Q: What is the target, and where does the binder sit on it?

A: It is an antitoxin Xre-like helix-turn-helix domain-containing protein from Cellvibrio. The binder, a nanobody, sits mainly on a loop and the following helix near the target's C-terminus.

Q: Here is the target sequence: MSLLAATIKQQSSSAFTPEHARAALQWLHKMSGADYWNLAVEEQAELLGGIPKRTYHEWKRRALAGEAVELSRDTLERLSLLLGIAKALQIIAPAERAELAYRWFTTPNQNPVFQGLSPKDYAIARGSIEALYTVRRYYDAARG

And the starting nanobody: EVQLVESGGGLVQAGGSLRLSCVASGINFGDSYFAWYRQPPGNERDWVATIGRSRTSYADSVKGRFTVSRDNAKNTLYLQMNSLEPEDTATYYCWDFRHEIWGQGTLVTVSS

Here is the predicted structure of the unmutated complex.
């Protein structure tokens, strides 16, 4: 909770530091594991704005080594949106079905806005930051 | 510059089949996601099918009758339409998610 909570708390700040970027990359690496979103490295890079594969591997290597990482404003905003999506899903999922918080992002969604895609694939298909905002707003509305 | 050109539309009797094509240019076709839509006369465009890199999805009204596919070597998207019904009469469009670009459309008329 501490790293995720600290990252979420800084989400509203315009002064993201390389240390906050490192923590967010560590979070995404963990969230991409098989028990969570189960994201391929390519999918992670695409969600962050189509980052070249070699560049993304270097960012992850540095973050996992505890080193600070400088990221563009677009990349940081995308990470913030992904954190918000994850938080919204955790709030929505029934307590006895916590795994749904992870599966809904990557499972085809029946809402017409996604046009037969999962929210993850919708964001990748469009590639724009606006697509991540669409997913974020969808789950924010579903909370209540 | 991204362009999508649909073809293969025409007049067909109910129960018949047609295969639509959509040729794309100016994009990295293999990485792209595409959809087919249709616009019945006097109505709005309706989603028909989506094809990603490996997965497909269909509107309930066409499941089991329509198949979307792609040939990445030819930069071509296909819609195989079987068991056509008069309600399938529409102008059919392909759509590129990334660039949000439509083709010009191809008219399908299904007579009873």
């Amino acid at each position: 909770m501490s790293l995720l909570a600290a990252t979420i708390k800084q989400q509203s700040s315009s002064a993201f530091t390389p240390e906050h970027a490192r923590a967010a990359l560590q979070w995404l690496h963990k969230m991409s594991g098989a028990d969570y979103w189960n994201l391929a490295v390519e999918e992670q890079a695409e969600l962050l704005g189509g980052i070249p594969k070699r560049t993304y591997h270097e960012w992850k290597r540095r973050a996992l080594a505890g080193e600070a990482v400088e990221l563009s404003r677009d990349t940081l905003e995308r990470l913030s949106l992904l954190l918000g999506i994850a938080k919204a899903l955790q709030i929505i999922a029934p307590a006895e079905r916590a795994e749904l918080a992870y599966r809904w992002f990557t499972t085809p969604n029946q809402n017409p806005v996604f046009q037969g895609l999962s929210p993850k694939d919708y964001a990748i298909a469009r590639g724009s930051i606006e697509a991540l905002y669409t997913v974020r707003r969808y789950y924010d509305a579903a909370r209540g | 510059e991204v362009q999508l050109v649909e073809s293969g539309g025409g007049l067909v009797q109910a129960g018949g089949s047609l295969r639509l094509s959509c040729v794309a240019s100016g994009i990295n076709f293999g990485d792209s996601y595409f959809a087919w839509y249709r616009q019945p006369p006097g109505n709005e465009r309706d989603w028909v099918a989506t094809i990603g890199r490996s997965r497909t999805s269909y509107a309930d009204s066409v499941k089991g009758r329509f198949t979307v596919s792609r040939d990445n070597a030819k930069n071509t998207l296909y819609l195989q339409m079987n068991s056509l019904e008069p309600e399938d009469t529409a102008t059919y469009y392909c759509w590129d998610f990334r660039h949000e670009i439509w083709g010009q459309g191809t008219l399908v008329t299904v007579s009873s």

Which residues form the site?

A: Chiefly the target's Gln115 to Gly127, with Glu46 nearby. Numbering is sequential along each chain, with no antibody scheme. All structures and outcomes here are computed, and none is measured.

Q: Would S57V/R98Y help or hurt the interaction?

A: Hurt, badly, in the prediction. The binder's Ser57 in CDR2 and Arg98 in CDR3 originally hydrogen-bond to the target backbone at Gly116 and Ile124, respectively. The variant cannot be placed reliably, and neither mutation can be blamed alone.

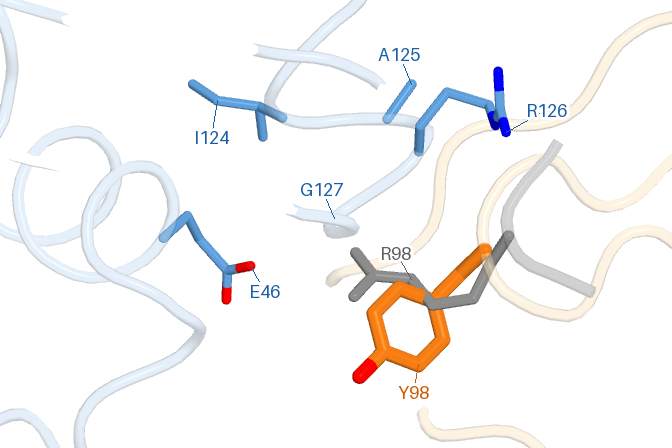
R98Y near target Ile124 and Arg126, with the old side chain gray, the new one orange and target residues blue. Throughout, dashed lines are the polar contacts of just the one model drawn; the description keeps to bonds found in a majority of the models.

Q: Does Y33K/R98D tend to improve or spoil binding?

A: It is predicted to spoil it severely. The binder's Tyr33 in CDR1 lies against target Leu117, Asp121 and Ala125 and hydrogen-bonds to Asp121. Losing that ring while reversing the charge at binder position 98 leaves no dependable binding arrangement.

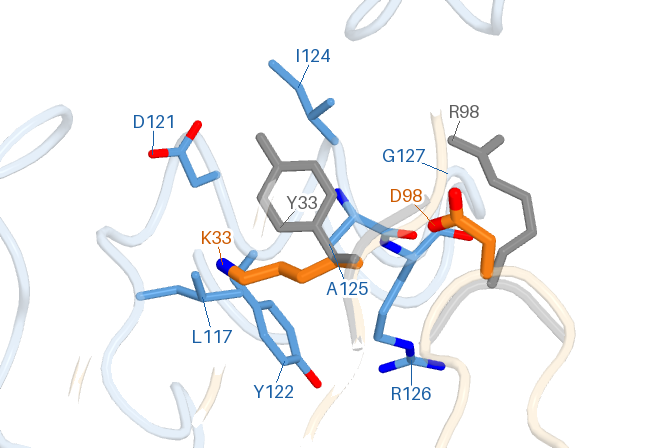
Y33K/R98D laid onto the earlier pose, near target Leu117, Asp121 and Ala125.

Q: Does F97H strengthen the binder's hold?

A: No, predicted binding gets much weaker. The binder's Phe97 in CDR3 rests against target Gln115, Leu117 and Ala125. Histidine may be too small or polar for this patch, though the variant's placement is uncertain.

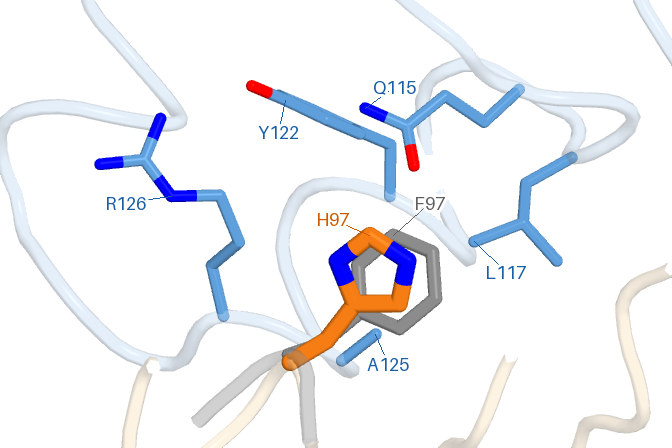
F97H laid onto the earlier pose, near target Gln115, Leu117 and Ala125.

Q: Imagine changing only S57N. How would affinity compare?

A: Much lower, as modelled. Asparagine still touches target Gly116 but loses serine's hydrogen bond to its backbone. A short hydroxyl side chain probably fits that spacing better.

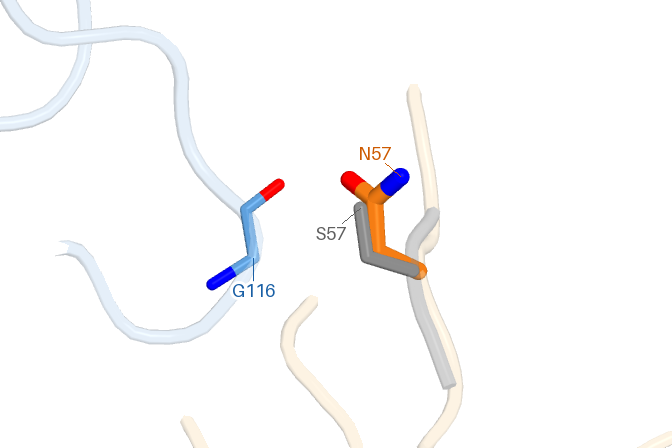
S57N beside target Gly116.

Q: Would F97L hurt how the binder sticks?

A: Yes, it's predicted to hurt greatly. Leucine keeps contact with target Gln115 and Ala125 but loses Leu117, and a new salt bridge from binder Arg98 to target Glu46 does not compensate. Being hydrophobic seems insufficient without phenylalanine's reach.

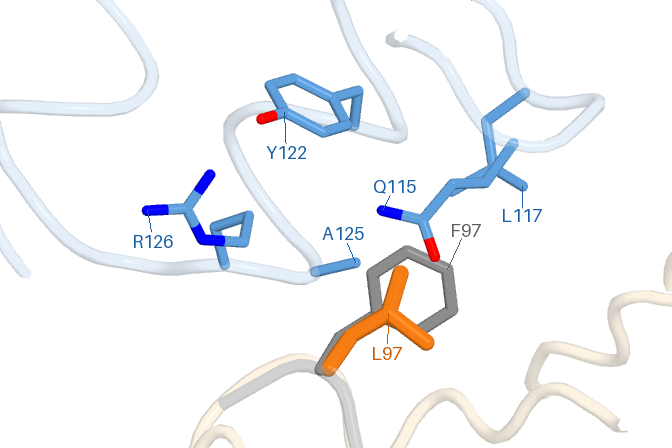
F97L near target Gln115, Leu117 and Ala125.

Q: Would D31K/S57T help or hurt?

A: Help, by the prediction, so both mutations carry forward in the best design so far. Binder position 31 in CDR1 has no consistent target contact before or after. Thr57 keeps serine's hydrogen bond and contact with target Gly116, while binder Arg98 gains contact with target Arg126. These contacts do not reveal which mutation is responsible.

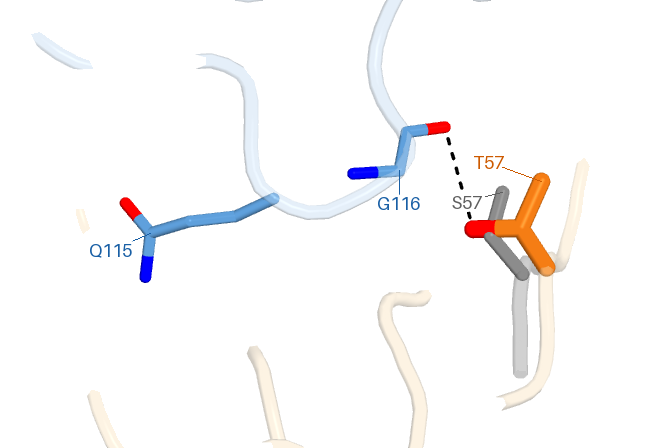
S57T beside target Gln115 and Gly116.

Q: Does adding W95A/R98W improve or spoil binding?

A: It is expected to spoil it badly. Beforehand, binder Trp95 in CDR3 only grazes target Gln115, while Arg98 hydrogen-bonds to the backbone of target Ile124 and Ala125 and lies along Arg126 and Gly127. The variant has no trustworthy placement, and the two effects cannot be separated.

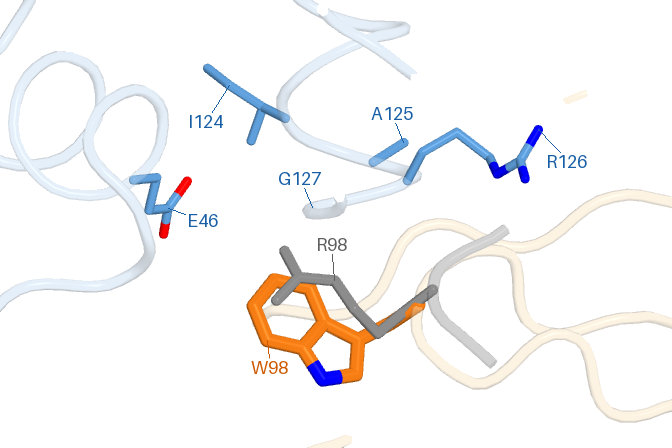
R98W near target Ile124 through Gly127.

Q: Does R55P/R98D strengthen the hold?

A: No, modelled binding gets weaker. In CDR2, proline loses Arg55's contact with target Pro108. Binder Asp98 only brushes target Ala125 and Arg126, and binder Tyr33 loses its hold on target Asp121. A negative charge may suit the backbone carbonyls at the helix end poorly, but proline could also contribute.

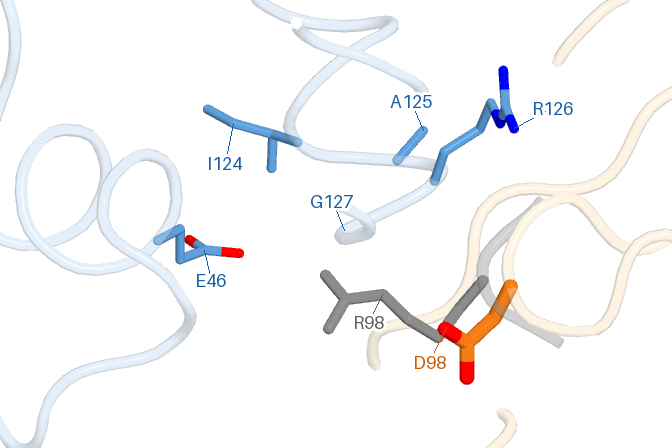
R98D near target Ile124, Ala125 and Arg126.

Q: Suppose the only change is Y33T. How would affinity compare?

A: Far lower than the best design so far, as computed. Threonine touches target Ala125 but loses Leu117 and Asp121, probably because it is too short. The salt bridge to target Glu46 also passes from binder Arg53 to Arg98, which gives up some contacts at the helix end.

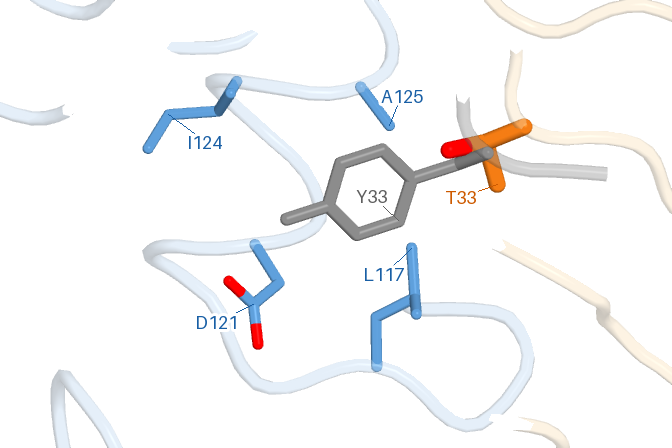
Y33T near target Leu117, Asp121 and Ala125.

Q: Would F97Q hurt binding?

A: Yes, it's predicted to hurt severely, and no convincing complex emerges. As with histidine and leucine, the result suggests that target Gln115, Leu117 and Ala125 favor a broad, nonpolar ring.

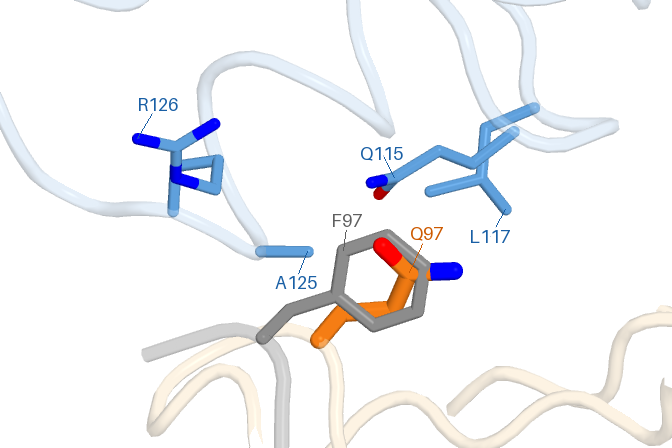
F97Q near target Gln115, Leu117 and Ala125.

Q: Would R98S help or hurt?

A: Hurt, according to the prediction. Serine keeps the backbone-to-backbone hydrogen bond with target Ala125, which needs no particular side chain. It loses arginine's other contacts from target Ile124 to Gly127, plausibly leaving the helix end less well covered.

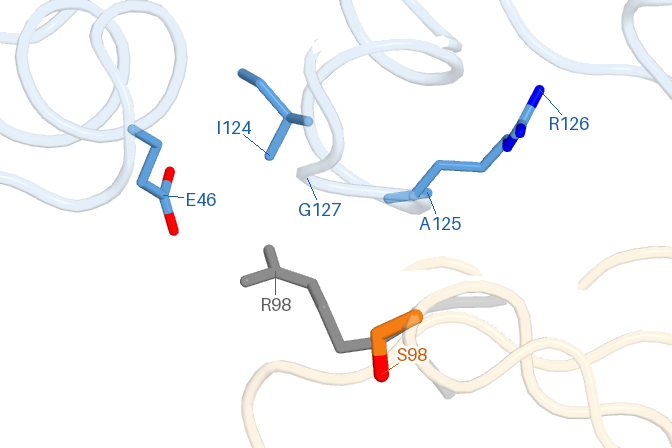
R98S near target Ile124 through Gly127.

Q: Does T50V tend to improve or spoil binding?

A: It sharply spoils predicted binding. Binder Thr50 in CDR2 touches target Leu117 and hydrogen-bonds to the backbone of Gln115. Valine touches target Gly116 and Leu117 but cannot form that bond, and binder Arg98 shifts its contacts too. Since the side chains are similar in size, the missing hydroxyl is the likely cause.

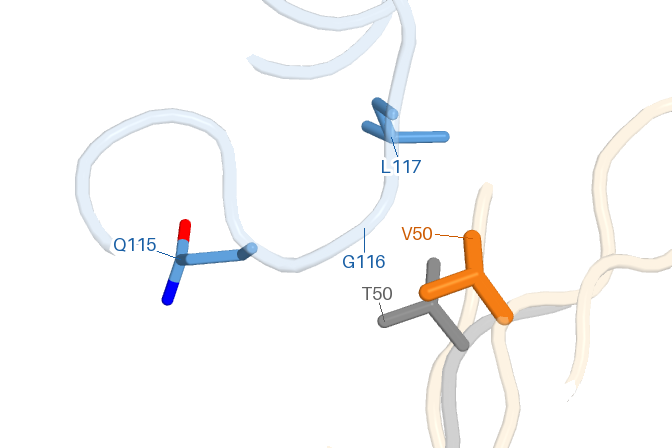
T50V beside target Gln115, Gly116 and Leu117.

Q: Does R55Y strengthen the hold?

A: Yes, it strengthens predicted binding and joins D31K/S57T in the best design so far. Arginine touches only target Pro108. Tyrosine keeps that contact, adds Leu117 and Asp121, and hydrogen-bonds to Asp121 and the backbone of Ser118. Its ring apparently covers nonpolar surface while its hydroxyl finds polar partners where the loop meets the helix.

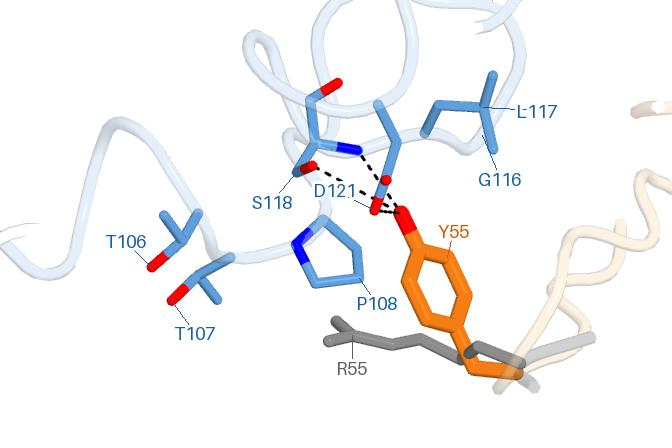
R55Y among target Pro108, Leu117, Ser118 and Asp121.

Q: Imagine that design with only R98L added. How would affinity compare?

A: Comparable, as modelled. Leucine keeps the backbone-to-backbone bond with target Ala125 but loses arginine's other hydrogen bonds to Ile124, Ala125 and Arg126, so those seem dispensable here. The contacts don't explain why serine fares worse, though that round lacks binder Tyr55.

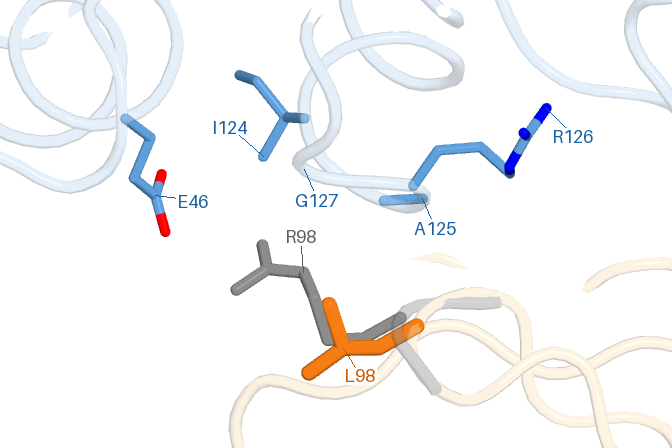
R98L near target Ile124, Ala125 and Arg126.

Q: Would T57K/E100Y hurt how the binder sticks?

A: Yes, a large loss is predicted. Lysine still touches target Gly116 but loses threonine's hydrogen bond there and its contact with Pro108. In CDR3, Tyr100 trades glutamate's salt bridge with target Arg126 for a hydrogen bond. Binder Trp47 and Arg98 also lose bonds to the target backbone. Either mutation, or both, could be responsible.

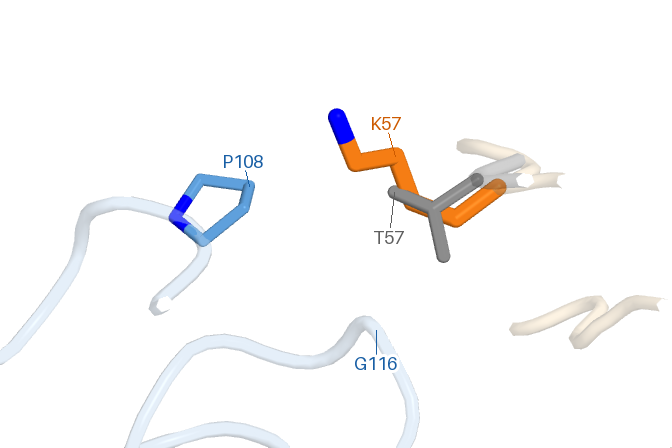
T57K beside target Pro108 and Gly116.

Q: Would R98H help or hurt?

A: Neither, really, in the prediction, so Arg98 stays. Histidine retains the backbone-to-backbone bond with target Ala125 and a bond to the backbone of Arg126, but none to Ile124. Again, arginine's full set of bonds appears unnecessary.

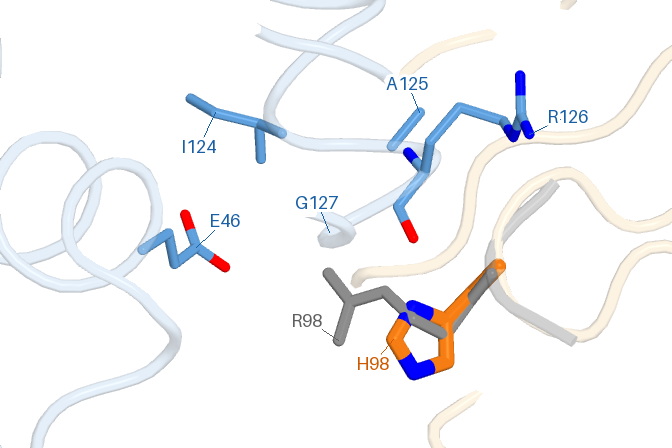
R98H near target Ile124, Ala125 and Arg126.

Q: Does T57S improve or spoil binding?

A: It seems to do neither, as computed, and Thr57 stays. Serine loses contact with target Pro108 but keeps the hydrogen bond to Gly116, suggesting that the hydroxyl matters more than the methyl. This hints that D31K contributes to the earlier gain, but with binder Tyr55 now present it cannot settle the matter.

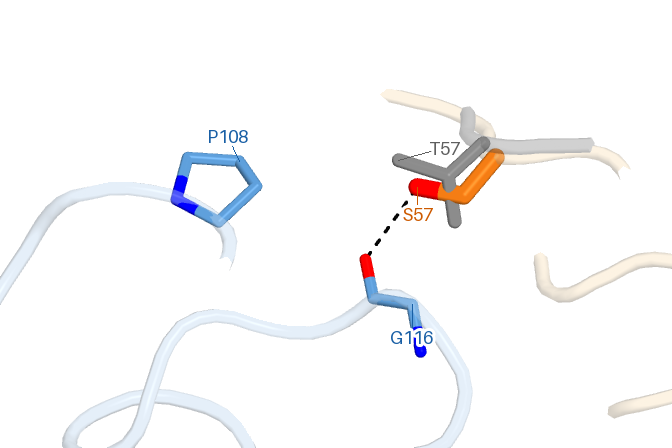
T57S beside target Pro108 and Gly116.

Q: Does Y33I/R98K strengthen the hold?

A: No, predicted binding gets far weaker. Isoleucine keeps contact with target Leu117 and Ala125 but loses Ile124 and Asp121, including the hydrogen bond to the latter. Lysine merely skims target Ala125 and Arg126, without arginine's hydrogen bonds. The Y33T round makes the lost tyrosine a plausible cause, though lysine may add to it.

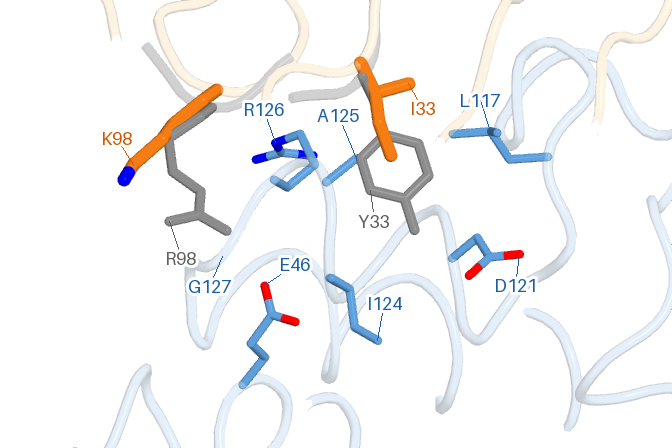
Y33I/R98K near target Leu117, Asp121, Ala125 and Arg126.

Q: Which design is best overall?

A: The one carrying D31K/R55Y/S57T. It is predicted to bind better than the starting nanobody, with a confidently modelled interface.

Its sequence is: EVQLVESGGGLVQAGGSLRLSCVASGINFGKSYFAWYRQPPGNERDWVATIGRSYTTYADSVKGRFTVSRDNAKNTLYLQMNSLEPEDTATYYCWDFRHEIWGQGTLVTVSS

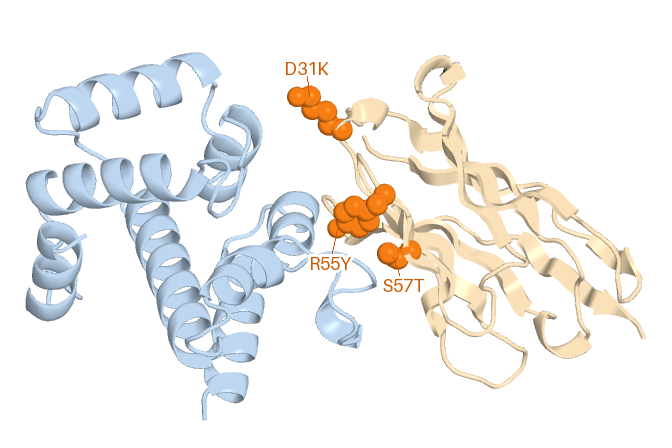
The whole final complex, with the target pale blue, the binder pale orange and the side chains changed by D31K/R55Y/S57T as orange spheres.

Q: What does this target want from a binder?

A: The predictions favor aromatic rings around target Leu117: binder Tyr33 and Tyr55, which both hydrogen-bond to target Asp121, and binder Phe97. They also favor small hydroxyl side chains, threonine at binder position 50 and threonine or serine at 57, to engage the backbone of target Gln115 and Gly116.

Around that core, framework Tyr37 and Trp47 hold target Gln115, while binder Arg53 and Glu100 form salt bridges with target Glu46 and Arg126, though no round isolates their value. Binder position 98 accepts arginine, leucine or histidine alongside Tyr55, whereas serine falls short in an earlier design. Above all, the predictions disfavor shrinking the side chains at binder positions 33 and 97 or removing the hydroxyls at 50 and 57.